# Reading a minibinder's interface with an EndoU nuclease domain

The surface in question belongs to a bacterial EndoU nuclease domain-containing protein from Cellulosimicrobium cellulans, where a helix lies beside an exposed sheet edge. A 91-residue minibinder covers both, pairing its first strand with that edge and resting its own helix against the target's helix and sheet. Every structure and binding effect here is computed, and none is measured.

Target sequence: MGGSSSWRTLADWAINEALRYPAHVWYESRNDADVFKTEVQIRDRSGRVRDVKYSNVVVARVSKNIITTYPSNS

Starting binder: DDKVIKYKHRIDIEEYEDKNGNTKYKAIAVIERYDKNDNLISKVGIERSEDGDEPKKFDPYRPGEFEGEEELDDETIKKIAKAIIDLIENQ

Predicted structure:
């Protein structure tokens, strides 16, 4: 089936392009961190949404290291 | 001067079938900006398909438009993007 990581490569490219237009989704003062929340929709060829996933990535402001990541329902 | 902007990041991954019956993908990245009243102010998107082709952009966001907003460097962008994909793959 077309390249083993073809959707992954496209998704990686799309997310990189989106993050060039940045702002954090919000700031967590407790951890001095920015939270980047992304909704990911998987659609079939009719345009019907087959799955929706939310990813949350928490990034320390000073170090730019990822503190934690977690999925969410919204 | 007290504009509060909410951001929504969305990635759409769409399936399609090529002429040979193989499953292929298109990715669409979208950033939406909202004011305090939840009105959409702007929408930036870009898409690209596995078959090839020219990316299409609409309503590009202009960096530096908001006071105090920091651009991410390339290293940080890559780390965040990888983390998002790893979460998607492992769910």
């Amino acid at each position: 089936m077309g390249g083993s990581s073809s959707w992954r490569t496209l998704a990686d490219w799309a997310i990189n392009e989106a993050l060039r237009y940045p702002a954090h989704v919000w700031y967590e003062s407790r951890n001095d961190a920015d939270v980047f929340k992304t909704e990911v929709q998987i659609r079939d060829r009719s345009g019907r949404v087959r799955d929706v996933k939310y990813s949350n990535v928490v990034v320390a402001r000073v170090s730019k290291n990822i503190i934690t990541t977690y999925p969410s329902n919204s | 001067d007290d504009k509060v902007i909410k951001y929504k990041h969305r990635i759409d991954i769409e399936e399609y079938e090529d002429k040979n019956g193989n499953t292929k993908y298109k990715a669409i990245a979208v950033i939406e900006r909202y004011d305090k009243n939840d009105n959409l102010i702007s929408k930036v998107g870009i898409e690209r398909s596995e078959d090839g082709d020219e990316p299409k952009k609409f309503d590009p966001y202009r960096p530096g438009e908001f006071e105090g907003e920091e651009e991410l460097d390339d290293e940080t962008i890559k780390k965040i993007a990888k983390a998002i994909i790893d979460l998607i793959e492992n769910q």

Each step makes substitutions in the parent sequence, the best design up to that point, and is compared with it.

## E14Q

E14, on the binder's first strand, rests against target R43. What does E14Q do to binding? The prediction is essentially unchanged. Glutamine keeps the contact, suggesting that a negative charge is dispensable here.

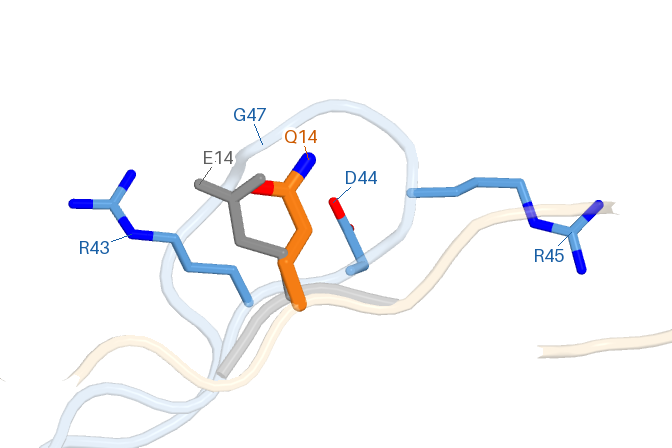
E14Q near target R43, D44 and R45, with the old side chain gray, the new one orange and target residues blue, as in all the close-ups. The close-ups each come from a single predicted structure, whose polar contacts are dashed; the discussion ignores those that don't recur across predictions.

## I11N/I85A

On the first strand, binder I11 touches target A14 and I15 and makes backbone hydrogen bonds to E39 and Q41. On the binder's helix, I85 meets target R8, A11, D12 and I15. Is I11N/I85A predicted to bind more strongly?

No, it appears far weaker. Asparagine keeps the backbone bonds but trades target A14 for V40, while alanine reaches only R8. Burying a polar amide and shrinking a hydrophobic side chain could each be costly, and this pair cannot separate them.

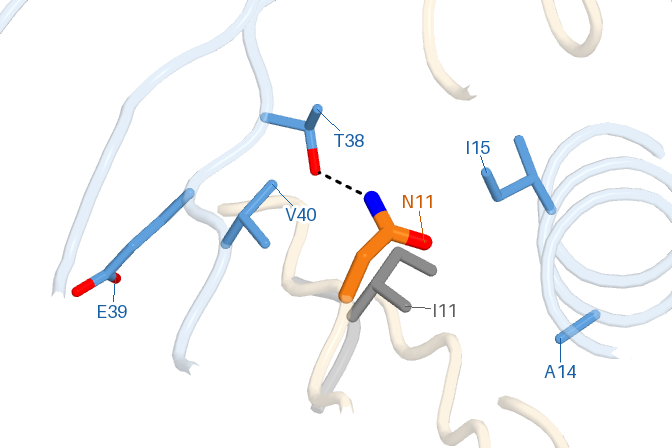
I11N with target A14, I15, T38, E39 and V40.

## D12I

Binder D12, also on the first strand, only grazes target Q41 and R43. How does D12I affect recognition of the target?

Predicted recognition improves. Isoleucine settles against both residues, and binder R10 gains a salt bridge to target E39, although binder D86 loses one to target R8. A branched hydrophobic residue favors strand geometry and can cover the carbon stems of long polar side chains, which may explain the gain. D12I joins the parent sequence.

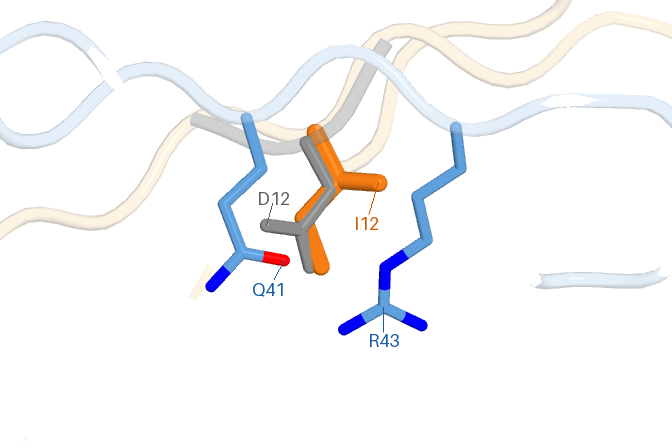
D12I with target Q41 and R43.

## L72I

L72 sits in a binder loop against target F36. What is L72I likely to do to binding? Probably nothing, by the prediction. Isoleucine still meets the aromatic ring, so either hydrophobic shape seems adequate.

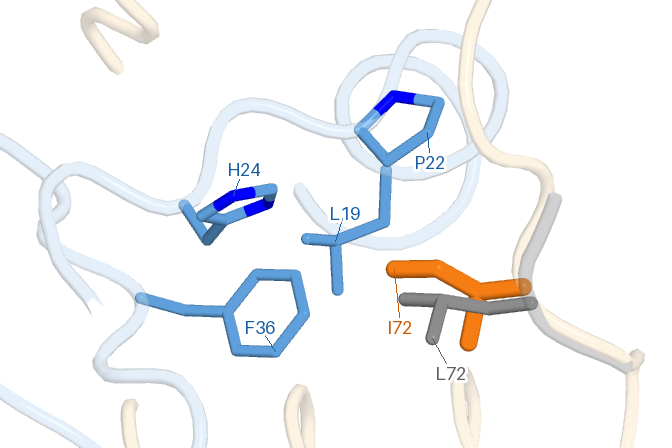
L72I with target L19, P22, H24 and F36.

## Y7H

Y7, early in the binder's first strand, lies against target P22 and A23. What consequence does Y7H have? Modelled binding stays about the same. The smaller ring keeps A23 and lets go of P22, a contact that apparently matters little.

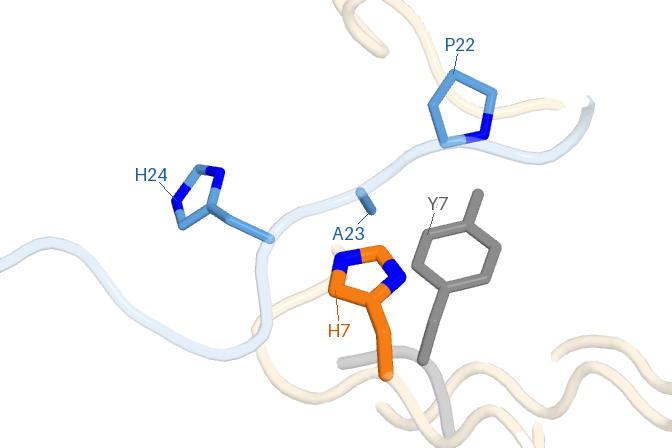
Y7H with target P22, A23 and H24.

## A27Y

A27, on the binder's second strand, touches L10 of the target's helix. Should the A27Y variant bind more tightly?

No, its predicted binding is much weaker. Tyrosine reaches target L10 and A11, but binder I11 loses target A14 and binder I13 loses target A11. The ring probably wedges into a space suited to a methyl group and pushes its neighbors off the helix.

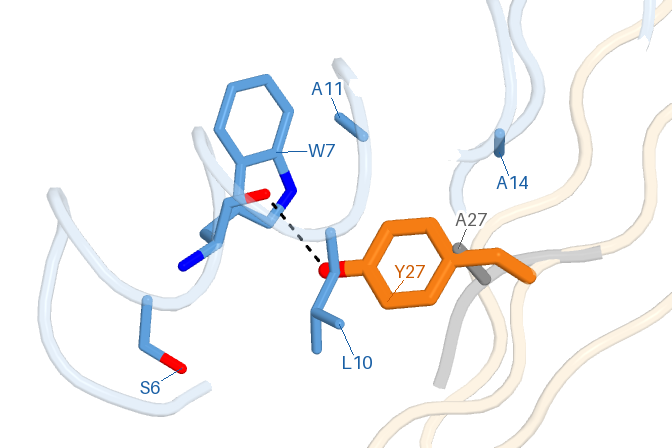
A27Y with target S6, W7, L10, A11 and A14.

## Y61E

Y61, in a binder loop, just brushes target Y21. How well does the binder recognize its target after Y61E? About equally well, in the model. Glutamate finds no lasting partner, and the ring it replaces seems to contribute little.

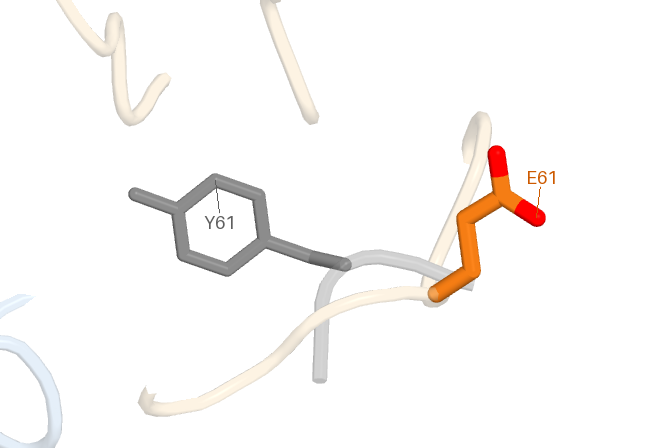
Y61E, with the old binder laid onto the new pose and no target residue close enough to draw.

## L87M

L87, on the binder's helix, lies against target S55, Y70 and P71. What's the likely effect of L87M? No real change is predicted. Methionine keeps S55 and Y70 and exchanges P71 for T69, so this patch appears to accept a more flexible hydrophobic chain.

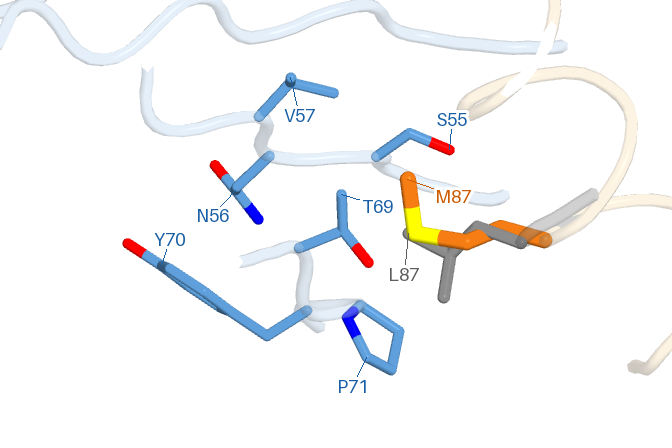
L87M with target S55, N56, V57, T69, Y70 and P71.

## I11V

Binder I11 touches target A14 and I15 while its backbone pairs with E39 and Q41. What does I11V mean for binding? The computed result is about level. Valine preserves all these contacts, presumably because it remains branched and hydrophobic despite being a carbon shorter.

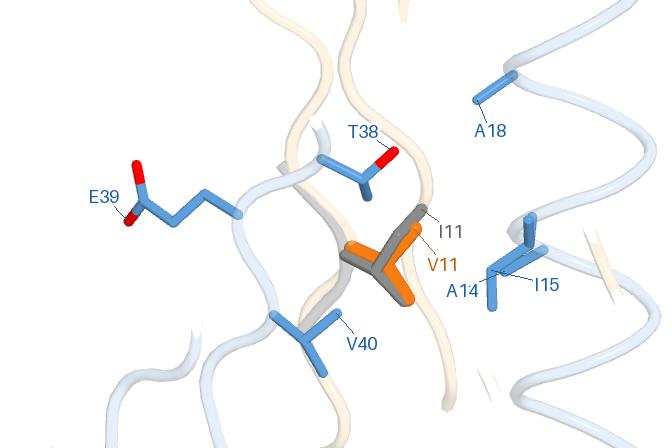
I11V with target A14, I15, A18, T38, E39 and V40.

## E15A

Binder E15, on the first strand, makes a backbone hydrogen bond with target R43 and touches D44. Is E15A predicted to strengthen binding? No, it looks comparable. Alanine keeps both interactions and also meets target R45, suggesting that the backbone does most of the work here.

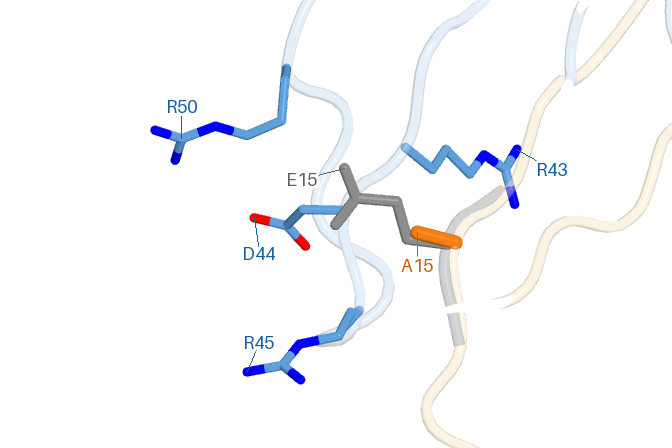
E15A with target R43, D44, R45 and R50.

## A27P/I85Y

In the parent sequence, strand residue A27 touches target L10, and helix residue I85 touches target D12 and I15. How does recognition fare with A27P/I85Y?

It is predicted to suffer badly, and the model cannot place the binder with confidence, so there are no reliable contacts to read. Proline could disrupt the strand by removing a backbone hydrogen-bond donor, and tyrosine could crowd the target's helix. Either or both may be responsible.

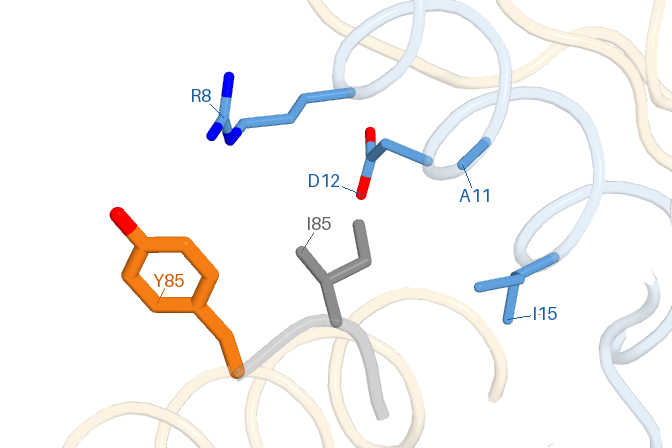
I85Y with target R8, A11, D12 and I15, with the variant laid onto the earlier design's pose.

## Y25L/E89S

Y25, on the binder's second strand, rests on target W7. E89, on its helix, touches W7 too and forms a salt bridge with target R8. What is Y25L/E89S likely to do?

Very little, according to the model. Leucine covers target S6 and W7, serine hydrogen-bonds to R8, and binder D86 regains its salt bridge to that arginine. These replacements may make up for what is lost.

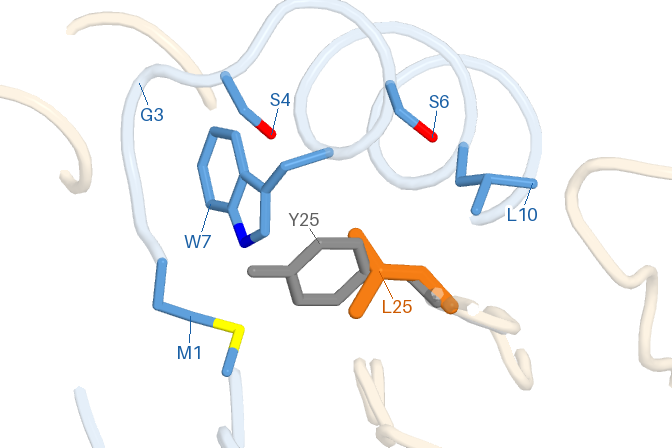
Y25L with target M1, G3, S4, S6, W7 and L10.

## I46T/E70S

I46, on the binder's third strand, touches target W13, while loop residue E70 has no regular partner. What consequence does I46T/E70S have for binding?

Predicted binding holds roughly steady. Threonine keeps W13, and the serine residue hydrogen-bonds to the backbone of target L19 and R20 and touches Y21. These bonds may merely replace bonds to water, or a cost from threonine may offset them.

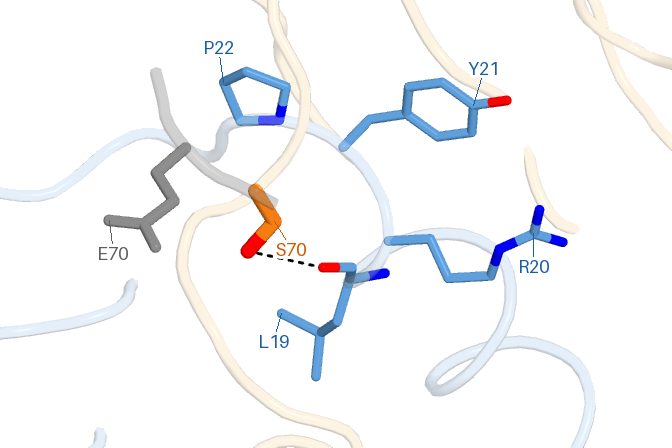
E70S with target L19, R20, Y21 and P22, with the old binder laid onto the new pose.

## R10V/E70K

Binder R10, on the first strand, lies across target E39 and Q41 and forms a salt bridge with E39. Binder E70 has no persistent contact from its loop. Is R10V/E70K predicted to bind more strongly?

Yes, it appears stronger. Valine keeps both contacts, binder K8 takes over the salt bridge, and binder Y7 and H9 gain hydrogen bonds to the backbone of target H24 and P22, respectively. The new lysine finds no steady partner. Valine may firm up the strand, but neither substitution is tested alone, so the gain belongs to the pair. Both enter the parent sequence.

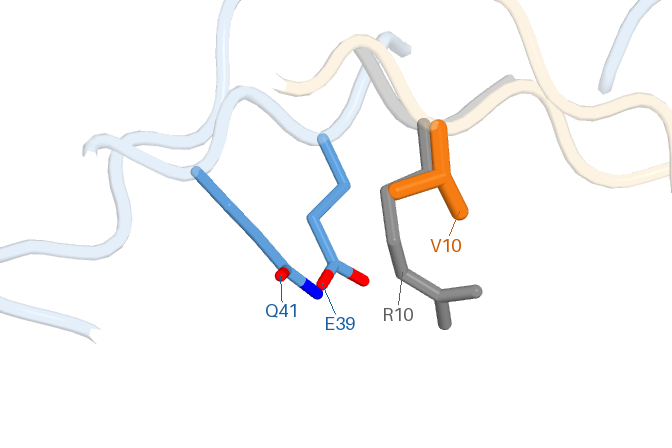
R10V with target E39 and Q41.

## I80E

I80, on the binder's helix, nestles among target L19, F36, V57 and V59. What happens to recognition with I80E?

It falls sharply in the prediction. Glutamate leaves that hydrophobic pocket and hydrogen-bonds to target S55, T69 and the backbone of Y70, while binder K79 and A83 lose contacts with target K64 and V57. Burying a charge is expensive, and the new bonds apparently cannot repay the lost packing.

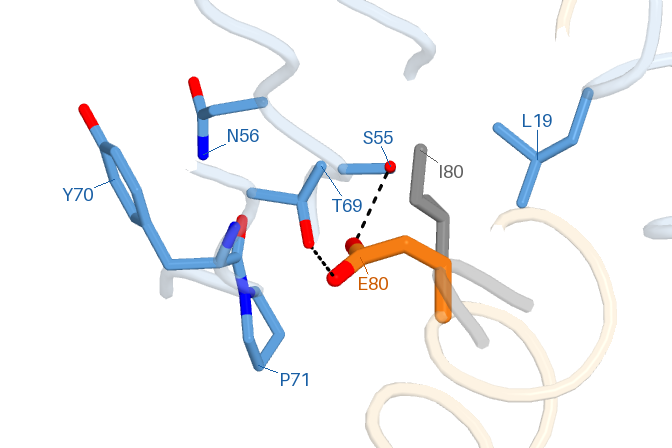
I80E with target L19, S55, N56, T69, Y70 and P71, with the old binder laid onto the new pose.

## I11V/K43L

Binder I11 still touches target A14 and I15 and pairs with E39 and Q41, while K43, on the third strand, makes no lasting contact. What's I11V/K43L likely to do? The model suggests next to nothing. Valine again keeps isoleucine's contacts, and leucine stays clear of the target.

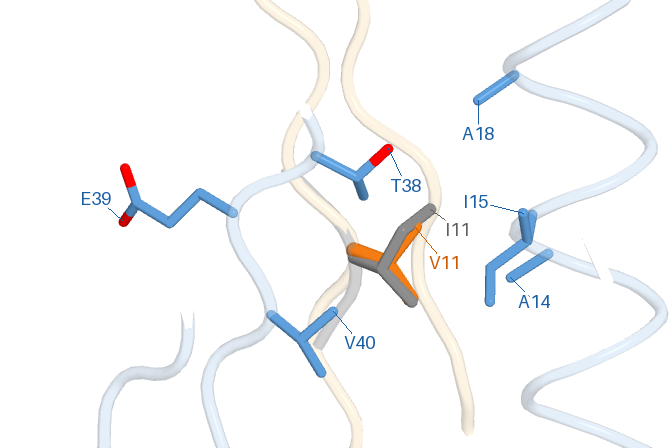
I11V with target A14, I15, A18, T38, E39 and V40.

## D59Y/N90K

Neither D59, in a binder loop, nor N90, at the end of its helix, regularly touches the target. What does D59Y/N90K do to binding? It is computed to stay much the same. The new side chains also find no partners, which probably explains the indifference.

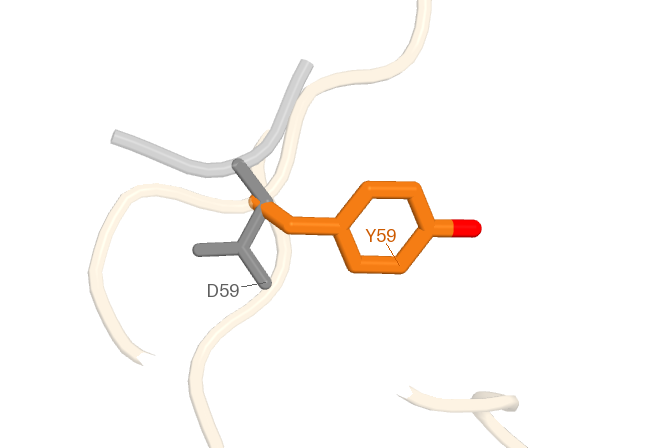
D59Y, with no target residue close enough to draw.

## Y7S/H9I

On the first strand, binder Y7 touches target P22 and A23 and shares a backbone hydrogen bond with H24. Binder H9 hydrogen-bonds to the backbone of target A18, Y21 and P22, touches L19 and A23, and pairs with E39. Should Y7S/H9I bind more tightly?

No, it is predicted to be far weaker, and the binder sits differently. Serine now meets target E17 and Y21, while isoleucine touches A14, T38 and V40 and pairs with E39 and Q41, as binder I11 does in the parent sequence. The strand seems to have slipped along the edge. Losing histidine's hydrogen bonds is a plausible cause, though losing tyrosine's ring may contribute.

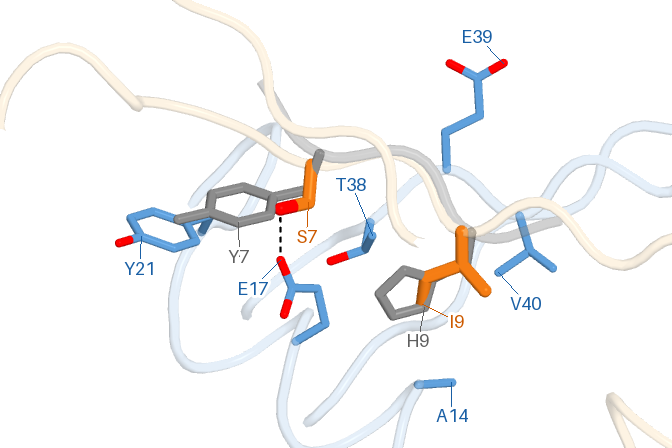
Y7S/H9I with target A14, E17, Y21, T38, E39 and V40, with the old binder laid onto the new pose.

## E17R/I84V

Binder E17, on the first strand, forms a salt bridge with target R45, and helix residue I84 touches target I15 and S55. How does E17R/I84V affect recognition?

In the model it looks essentially the same. Arginine puts a positive charge beside R45, while valine keeps both contacts and adds target T38. Water may screen the repulsion, although the substitutions could also offset each other.

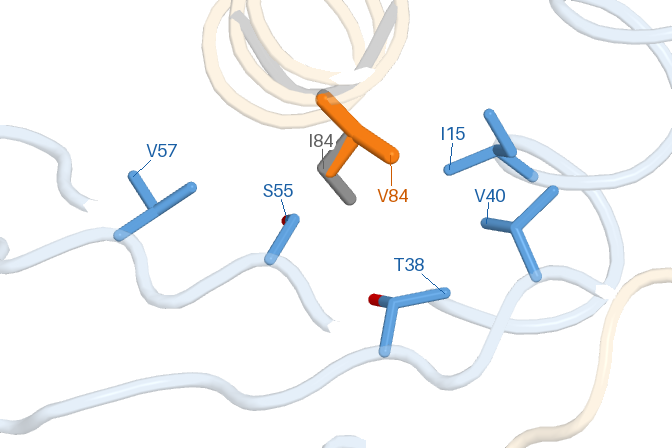
I84V with target I15, T38, V40, S55 and V57.

## What this target wants from a binder

The best design overall carries R10V/D12I/E70K. It is predicted to bind far better than the starting binder, with a confidently modelled interface.

Final binder: DDKVIKYKHVIIIEEYEDKNGNTKYKAIAVIERYDKNDNLISKVGIERSEDGDEPKKFDPYRPGEFEGEKELDDETIKKIAKAIIDLIENQ

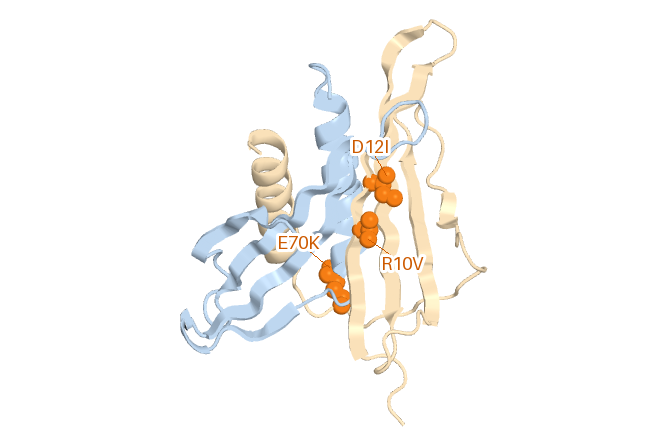
The final complex, with the target pale blue, the binder pale orange and side chains that differ from the start as orange spheres.

The predictions favor a binder strand whose positions 9, 11, 13 and 15 pair with the backbone of target E39, Q41 and R43. Branched hydrophobic residues suit this strand: isoleucine at 12, isoleucine or valine at 11, and valine at 10, tested only alongside K70. They also favor keeping binder H9, with a ring at 7, beside the target loop around P22.

Against the target's helix, the models prefer a small residue at binder position 27. On the binder's helix, they favor hydrophobic I80 in the pocket of target L19, F36, V57 and V59, supported by nonpolar side chains at 84, 85 and 87. Individual charges at binder positions 14, 15, 17 and 89 appear negotiable.

The clearest things to avoid are a bulky ring at binder position 27 and a negative charge at 80. Asparagine at 11, proline at 27, alanine or tyrosine at 85, serine at 7 and isoleucine at 9 are also suspect, although each is predicted to weaken binding only as part of a pair, with its own share unknown.